Mutating a minibinder against a gamma-glutamylcyclotransferase family protein

The target is a gamma-glutamylcyclotransferase family protein from Verrucomicrobiales, possibly one domain of the full protein. Its binding site is mostly loops, with a few helix and strand residues, and mixes aromatic and charged side chains.

Target sequence: MRLFVYGTLKRGLCNHGWMAGQQFIAEARTAPEYRMVDCGGYPGMFAVKLGGVSILGEIWEVDEAGRQKLDILEDVEGGEYALEPVQLMDDNDAAATDGVMEPVYTYIYKWTVVRMPDAGTDWRT

Starting binder, 79 residues: SEPLWQAVARLAGKSEAEGREAARQILEDIRGQTEDRFTMLPPISKNYNLKVEFERDPKTGESVITVTRKLKKGVKEDN

Computed backbone of the complex, before any changes:
């Protein structure tokens, strides 16, 4: 599957080791329909109706075993994050292998955001 | 059962005064929510968040606040 990562899984960041064995495709950015907050040392991204920004990240090809490990990291069973389709900017060439756009997913933050600082567009730690 | 401020102080390793202020803030955050059930993650240290779960029973109107310690994403548990 194609996965958009925007936080600590990015190359050079503290949880990138969880991406071992997966295939980097490209740098990318979301459509301006999202916001990102600091969840206490790691980011959470979610869709918004108004005031959204374009979040910078990376597209990876992730196999089933890799996805299962990432679901554990992201506490999908506990409901902290959920895999959902992400809207990317139109100029993302990572999806165009033969002119067909593949769905891209991302881990959307699902818990209640209260007093979490805005994290801007580019998580760097 | 343990008062919220005391649970917060114990889980975060804070003084009574610090625990009471944190608990006051958590109650304000809860009061600002309209849903009957939600989860929040106030940070408490480098490695831990507080996991604050709120649930109101729609039949009785009674509310329960559960507070536990949760490791931050990607952090290994200390002994």
């Amino acid at each position: 599957m194609r996965l958009f990562v925007y936080g600590t899984l990015k190359r050079g960041l503290c949880n990138h080791g969880w991406m071992a064995g997966q295939q980097f495709i490209a740098e990318a950015r979301t459509a301006p329909e999202y916001r990102m907050v600091d969840c206490g040392g790691y980011p959470g991204m979610f869709a918004v109706k108004l005031g959204g920004v374009s979040i910078l990240g990376e597209i990876w090809e992730v196999d089933e075993a890799g996805r299962q490990k990432l679901d554990i990291l992201e506490d999908v069973e506990g409901g902290e994050y959920a895999l959902e389709p992400v809207q990317l900017m139109d100029d993302n060439d990572a999806a165009a292998t033969d002119g067909v756009m593949e769905p891209v997913y991302t881990y959307i933050y699902k818990w209640t955001v209260v007093r979490m600082p805005d994290a801007g567009t580019d998580w760097r730690t | 059962s343990e008062p919220l401020w005391q649970a917060v102080a114990r889980l975060a390793g804070k003084s009574e005064a610090e625990g009471r202020e944190a608990a006051r803030q958590i109650l304000e955050d809860i009061r600002g929510q309209t849903e009957d059930r939600f989860t929040m993650l106030p940070p408490i240290s480098k490695n831990y968040n507080l996991k604050v779960e709120f649930e109101r029973d729609p039949k009785t109107g009674e509310s329960v606040i559960t507070v536990t310690r949760k490791l931050k994403k990607g952090v290994k548990e200390d002994n």

The binder's first strand runs along target W111, T112 and V114, and its second helix meets target R115. Its other strands and a loop reach target G40, Y42, L73, E74, D75 and E80. All structures and mutation effects here are computed, not measured. Each design is made from the running best, initially the starting binder, and only improvements are carried forward.

Assuming the binder acquires Q to G at position 33 and F to Y at position 38, the complex is predicted to be much less stable. Loop residue Q33 grazes target T112 and V114, whereas glycine makes no lasting contact. Y38, on the first strand, still rests on target T112, but binder N49 loses its hydrogen bond to target Y42. This design alone can't apportion the loss.

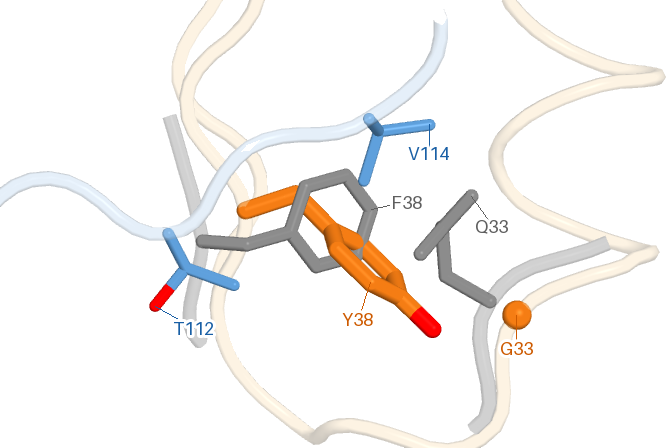
Q to G at position 33 and F to Y at position 38 near target T112 and V114, with the old binder overlaid on the new pose, old side chains gray, new ones orange and target residues blue. Dashes in these pictures mark polar contacts in a single prediction; a bond that most other predictions lack is treated as absent in the text.

If I had to sum up the prediction for K to L at position 51 in a word, it'd be neutral. Both residues lie against target W111 from the second strand, which suggests that this contact depends on hydrocarbon more than on charge. The running best keeps its lysine.

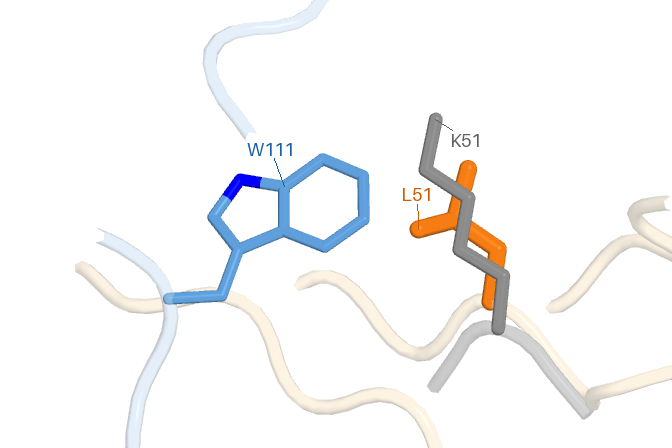
K to L at position 51, beside target W111.

Changing N to Y at position 49 brings a large predicted loss. This second-strand asparagine hydrogen bonds to target Y42, while tyrosine presses against it instead. Binder K72 also loses its hydrogen bond to the backbone of target G40, and the helix sheds contacts, so the bulky ring may be nudging the binder out of place.

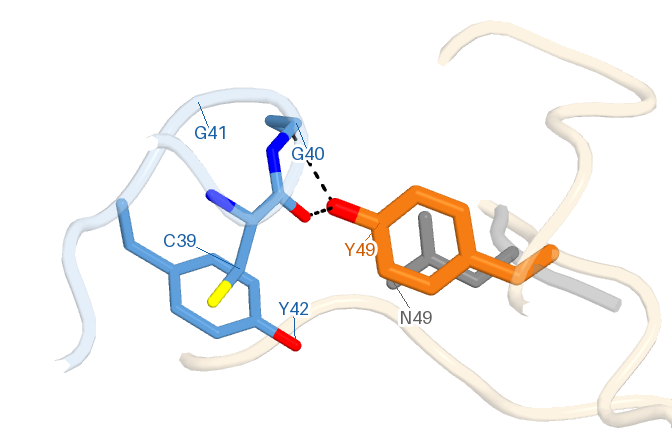
N to Y at position 49, with target C39, G40, G41 and Y42.

With D to Y at position 29, the complex is expected to be far less stable. D29, on the second helix, touches target V114 and forms a salt bridge with target R115. Tyrosine can't supply that negative charge, a plausible cause, but the mutant can't be placed reliably enough to read its contacts.

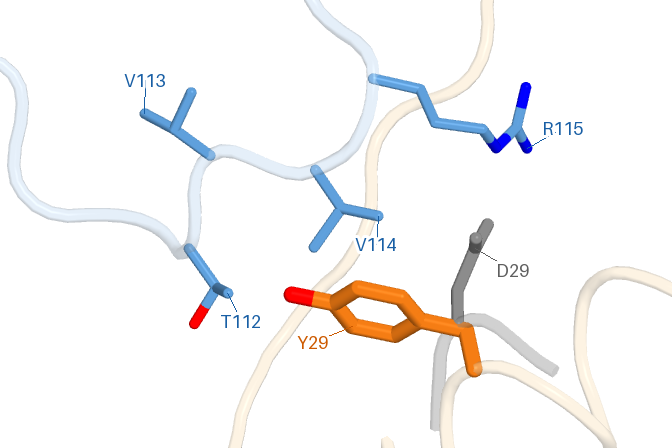
D to Y at position 29, overlaid on the earlier pose, with target T112, V113, V114 and R115.

For F to Y at position 38 alone, the prediction in a word is worse. Phenylalanine sits against target T112, but tyrosine only brushes it, perhaps because the added hydroxyl is awkward to accommodate. The earlier double mutation fares worse still, suggesting that glycine at position 33 adds a cost there.

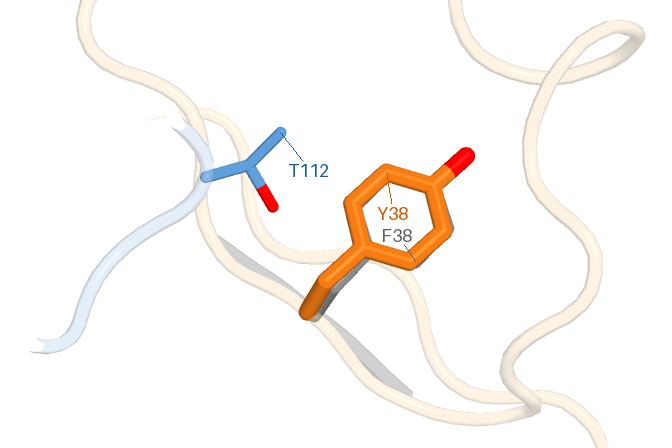
F to Y at position 38, beside target T112.

The computed consequence of N to V at position 49 is a loss. Valine can't hydrogen bond to target Y42 and only skims target C39 and G40. As with tyrosine here, binder Q25 and D29 lose packing contacts, so a small polar residue seems to suit this spot better than either replacement.

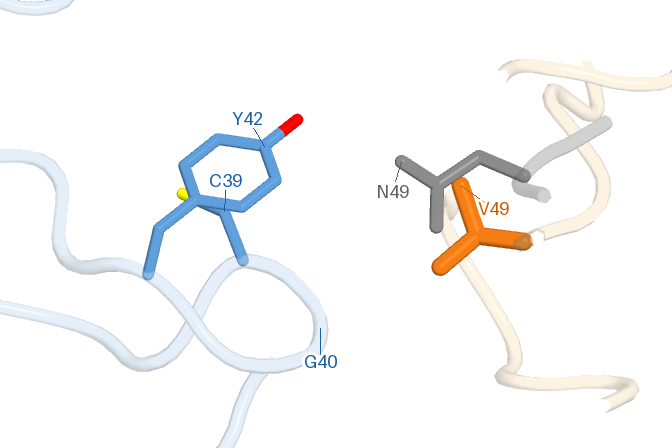
N to V at position 49, with target C39, G40 and Y42.

Give the binder Q to Y at position 25 and K to L at position 72, and the modelled complex is much less stable. On the helix, tyrosine fails to keep glutamine's contact with target R115. In the loop, K72 lies along target G40 and Y42 and hydrogen bonds to the G40 backbone, while leucine has no side-chain donor and hardly reaches either. Both mutations could contribute.

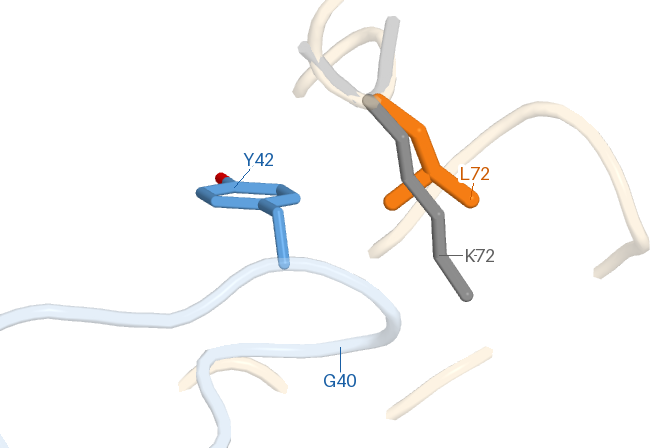
K to L at position 72, with target G40 and Y42.

My word for the predicted effect of M to F at position 40 with T to R at position 66 is better. On the first strand, methionine contacts target V114, while phenylalanine covers both T112 and V114. R66, on the third strand, has no persistent target contact. The broader ring is a tempting explanation, but neither mutation is tested alone. The gain comes despite losing the hydrogen bond from binder N49 to target Y42, so that bond isn't indispensable. Both mutations enter the running best.

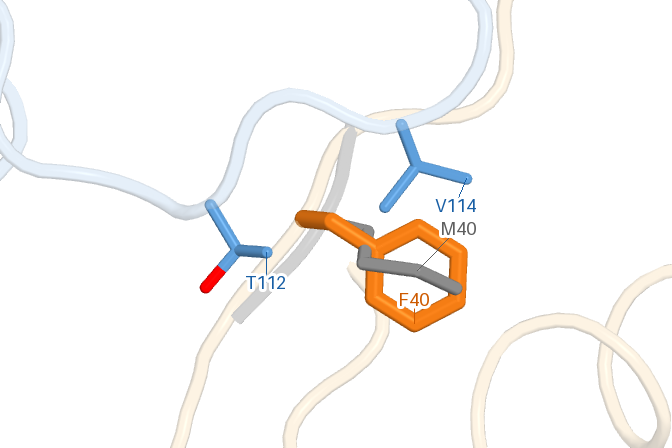
M to F at position 40, with target T112 and V114.

Mutating G to E at position 74 means a loss in predicted binding. The loop glycine lightly touches target N15 and L73, whereas glutamate settles against target C14. Contacts appear elsewhere, but binder K70 loses its salt bridge to target D75, and binder K72 lets go of target G40. The loop may need glycine's backbone freedom to position those lysines.

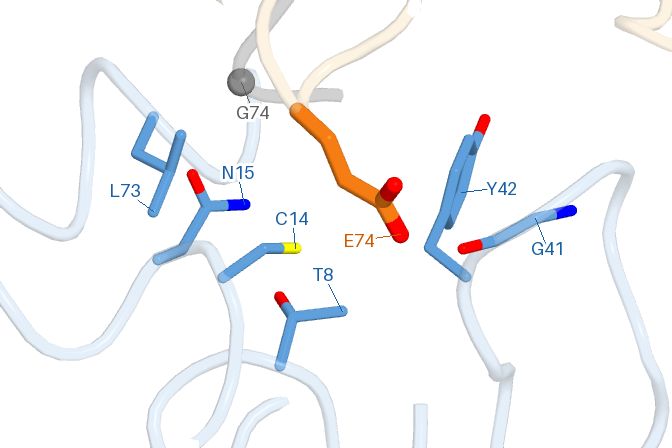
G to E at position 74, with target residues including C14, N15 and L73.

If the binder takes R to K at position 37, the complex is predicted to be about as stable as before. Neither side chain engages the target steadily from this first-strand position, and the positive charge is preserved. R37 stays.

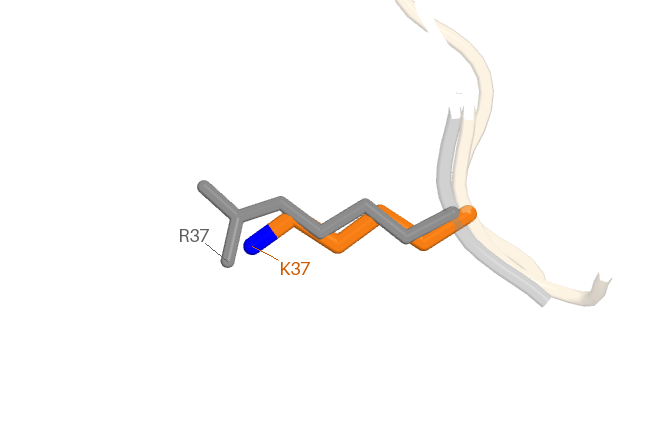
R to K at position 37, with no target residue close enough to draw.

In a word, K to M at position 73 is predicted to be worse. Methionine preserves this loop residue's packing against target Y42 and L73 and adds target Y81, but gives up the salt bridge to target E74. The bridge from binder K70 to target D75 goes too. Nonpolar contact apparently doesn't repay the lost charge pairing.

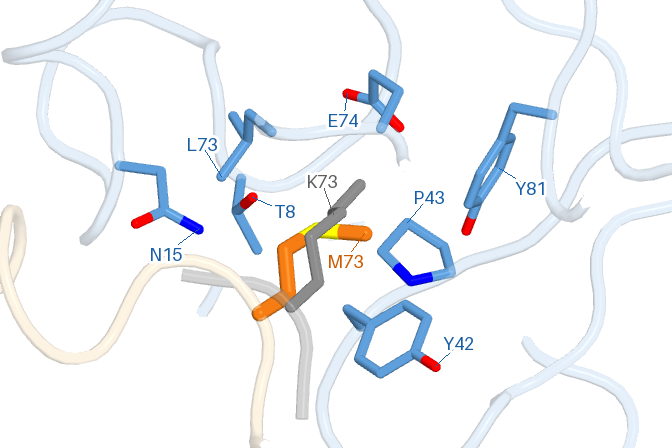
K to M at position 73, with target residues including Y42, L73, E74 and Y81.

Combining F to G at position 38 with F to V at position 40 gives a large computed loss. In the running best, F38 only grazes target T112, while F40 covers target T112 and V114. The mutant has no dependable placement. Removing both rings reduces the packing surface, and glycine may also loosen the strand.

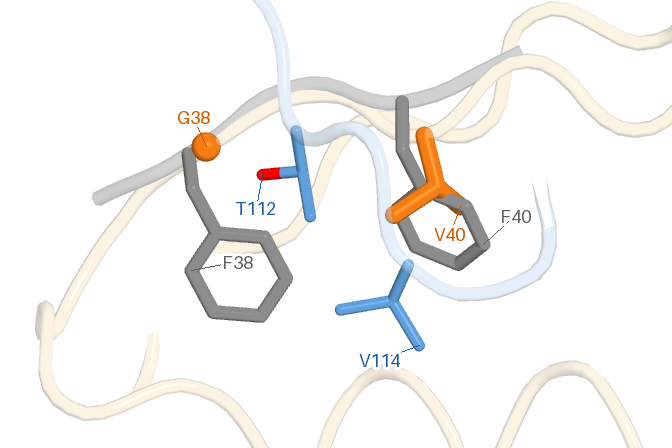
F to G at position 38 and F to V at position 40, with target T112 and V114.

Assuming the binder acquires P to V at position 42, the complex is predicted to be more stable. Proline has no steady contact, and valine only just reaches target R115, so direct packing explains little. Elsewhere, binder N49 regains its hydrogen bond to target Y42, and the backbone of binder K73 gains one to target N15. Valine generally suits strands better than proline, so it may help the first strand settle. It joins F40 and R66 in the running best.

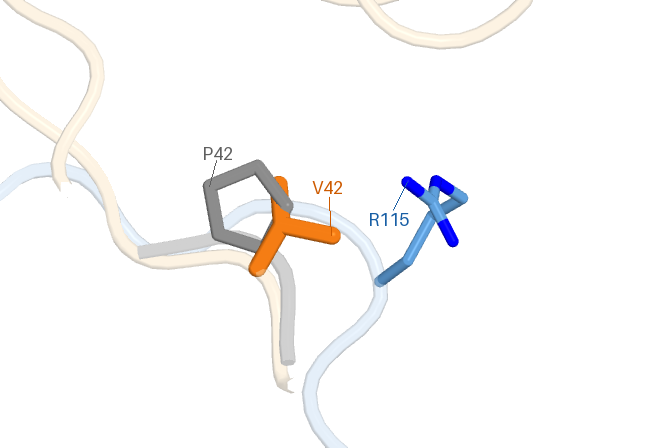
P to V at position 42, beside target R115.

The short verdict on L to F at position 41 with K to V at position 73 is far worse predicted binding. L41, on the first strand, normally leans on target W111, while binder K73 contacts target N15, Y42, L73 and E74. The mutant's pose is too uncertain to interpret. Valine can't form the salt bridge to target E74, and phenylalanine might crowd target W111, but their effects can't be separated.

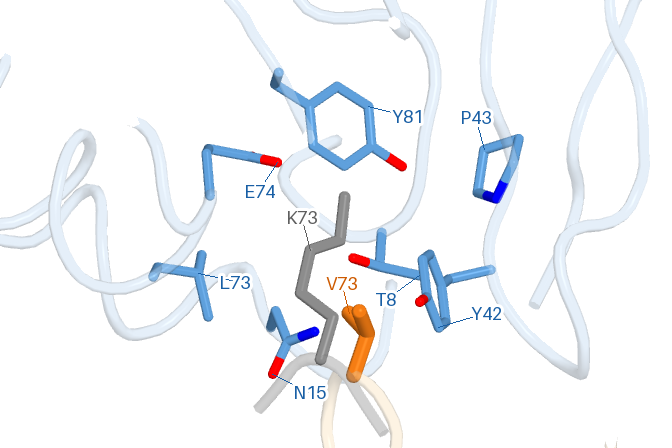
K to V at position 73, overlaid on the earlier pose, with target residues including N15, Y42, L73 and E74.

For K to Q at position 70 with K to E at position 72, the modelled result is a large loss. K70, on the third strand, forms salt bridges with target D75 and E80 and touches target W111. Glutamine instead hydrogen bonds to target Y42 and E80. Binder E72 keeps none of lysine's hold on target G40 and Y42, and the pose shifts. Making the binder more negative beside an acidic patch is probably unfavorable.

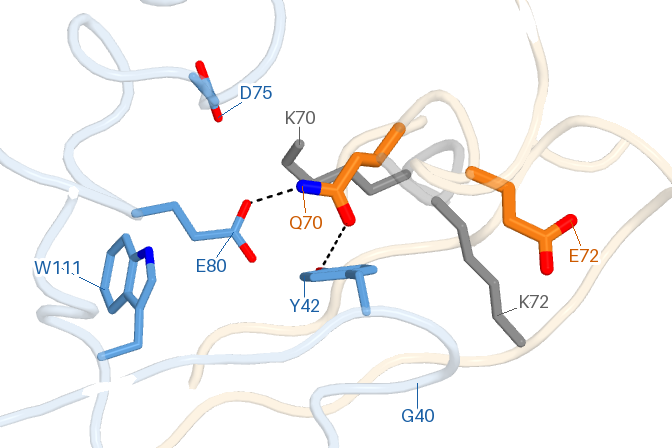
K to Q at position 70 and K to E at position 72, with target G40, Y42, D75, E80 and W111.

With K to Y at position 72, the complex is expected to be much less stable. Tyrosine still touches target G40 but loses the hydrogen bond to its backbone and the packing against target Y42. Binder N49 loses its bond to target Y42 as well. This single mutation suggests that lysine's slim chain and charged tip matter here, consistent with the paired designs carrying leucine or glutamate.

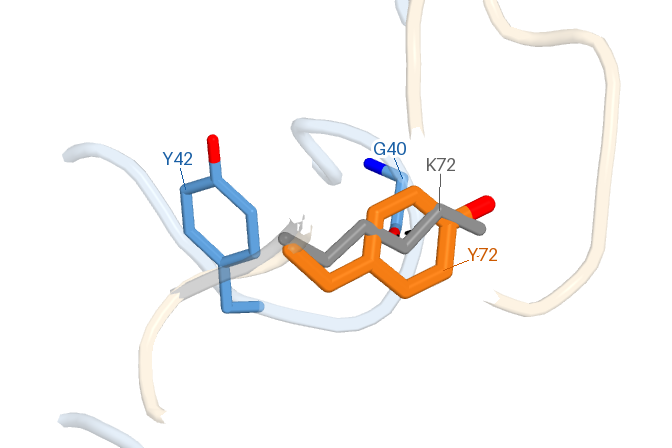
K to Y at position 72, with target G40 and Y42.

I'd sum up the prediction for L to Q at position 41 as neutral. Glutamine keeps the contact with target W111, reaches target M116, and hydrogen bonds to target Y42, E80 and Y109, while binder N49 loses its bond to target Y42. The new bonds may only repay the cost of taking polar groups out of water. L41 stays.

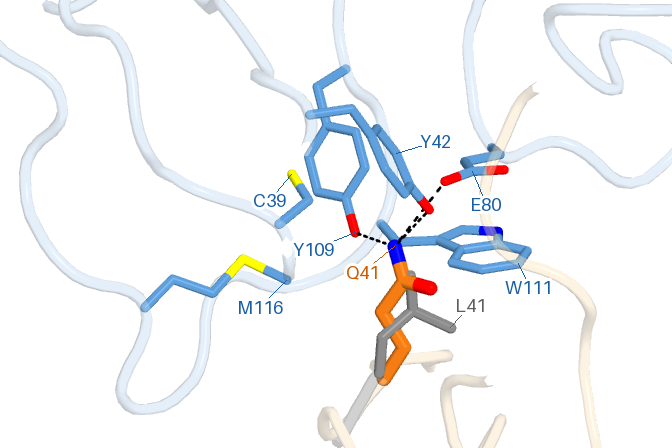
L to Q at position 41, with target C39, Y42, E80, Y109, W111 and M116.

Pairing T to I at position 39 with K to Y at position 70 makes essentially no difference to predicted binding. On the first strand, I39 retains the packing against target W111 and the backbone hydrogen bond with target T112, which needs no particular side chain. Y70 replaces the salt bridges to target D75 and E80 with hydrogen bonds and lies against target E80 and W111. Tyrosine may be a fair substitute, though the mutations could offset each other. Neither is kept.

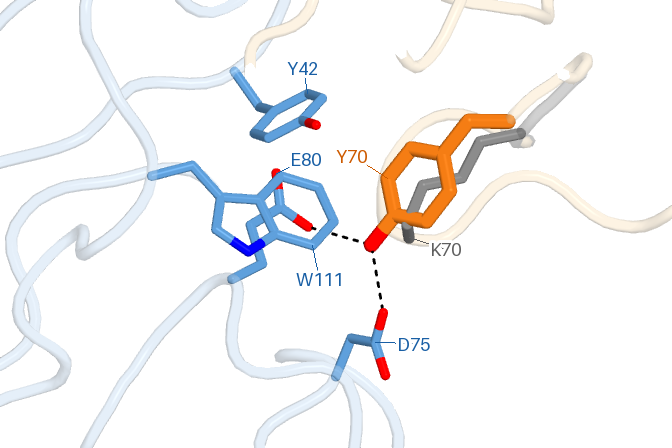
K to Y at position 70, with target Y42, D75, E80 and W111.

The overall best carries M to F at position 40, P to V at position 42 and T to R at position 66. It is predicted to bind far better than the starting binder, and its interface is modelled with confidence.

Final sequence: SEPLWQAVARLAGKSEAEGREAARQILEDIRGQTEDRFTFLVPISKNYNLKVEFERDPKTGESVIRVTRKLKKGVKEDN

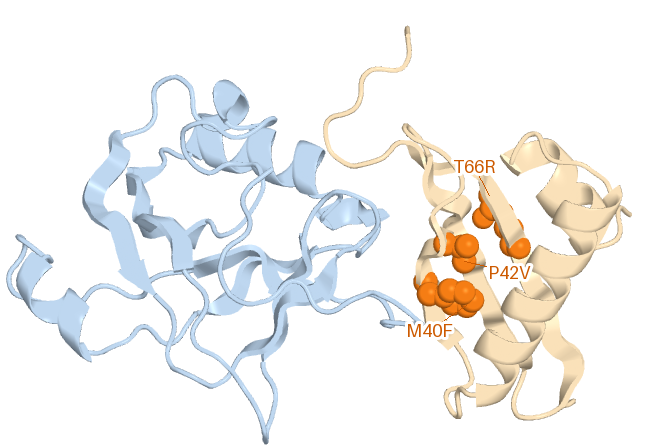
The whole final complex, with the target pale blue, the binder pale orange and the side chains that differ from the start as orange spheres.

Against this target, the predictions favor a binder strand whose backbone pairs with target T112 at position 39, flanked by phenylalanines at 38 and 40, with valine rather than proline at 42. The gain with F40 is seen only alongside R66. Around target W111 there is some latitude: leucine or glutamine serves at binder position 41, and lysine or leucine at 51.

The polar positions are mostly choosier. The predictions favor binder D29 opposite target R115, a small polar N49 near target Y42, K72 reaching the backbone of target G40, and K73 paired with target E74. Binder position 70 appears to need a hydrogen bond donor that reaches both target D75 and E80, and position 74 does better as glycine than as glutamate. What they argue against is tyrosine at 29, 38, 49 or 72, stripping the strand of its rings, and trading the loop lysines for nonpolar or acidic residues.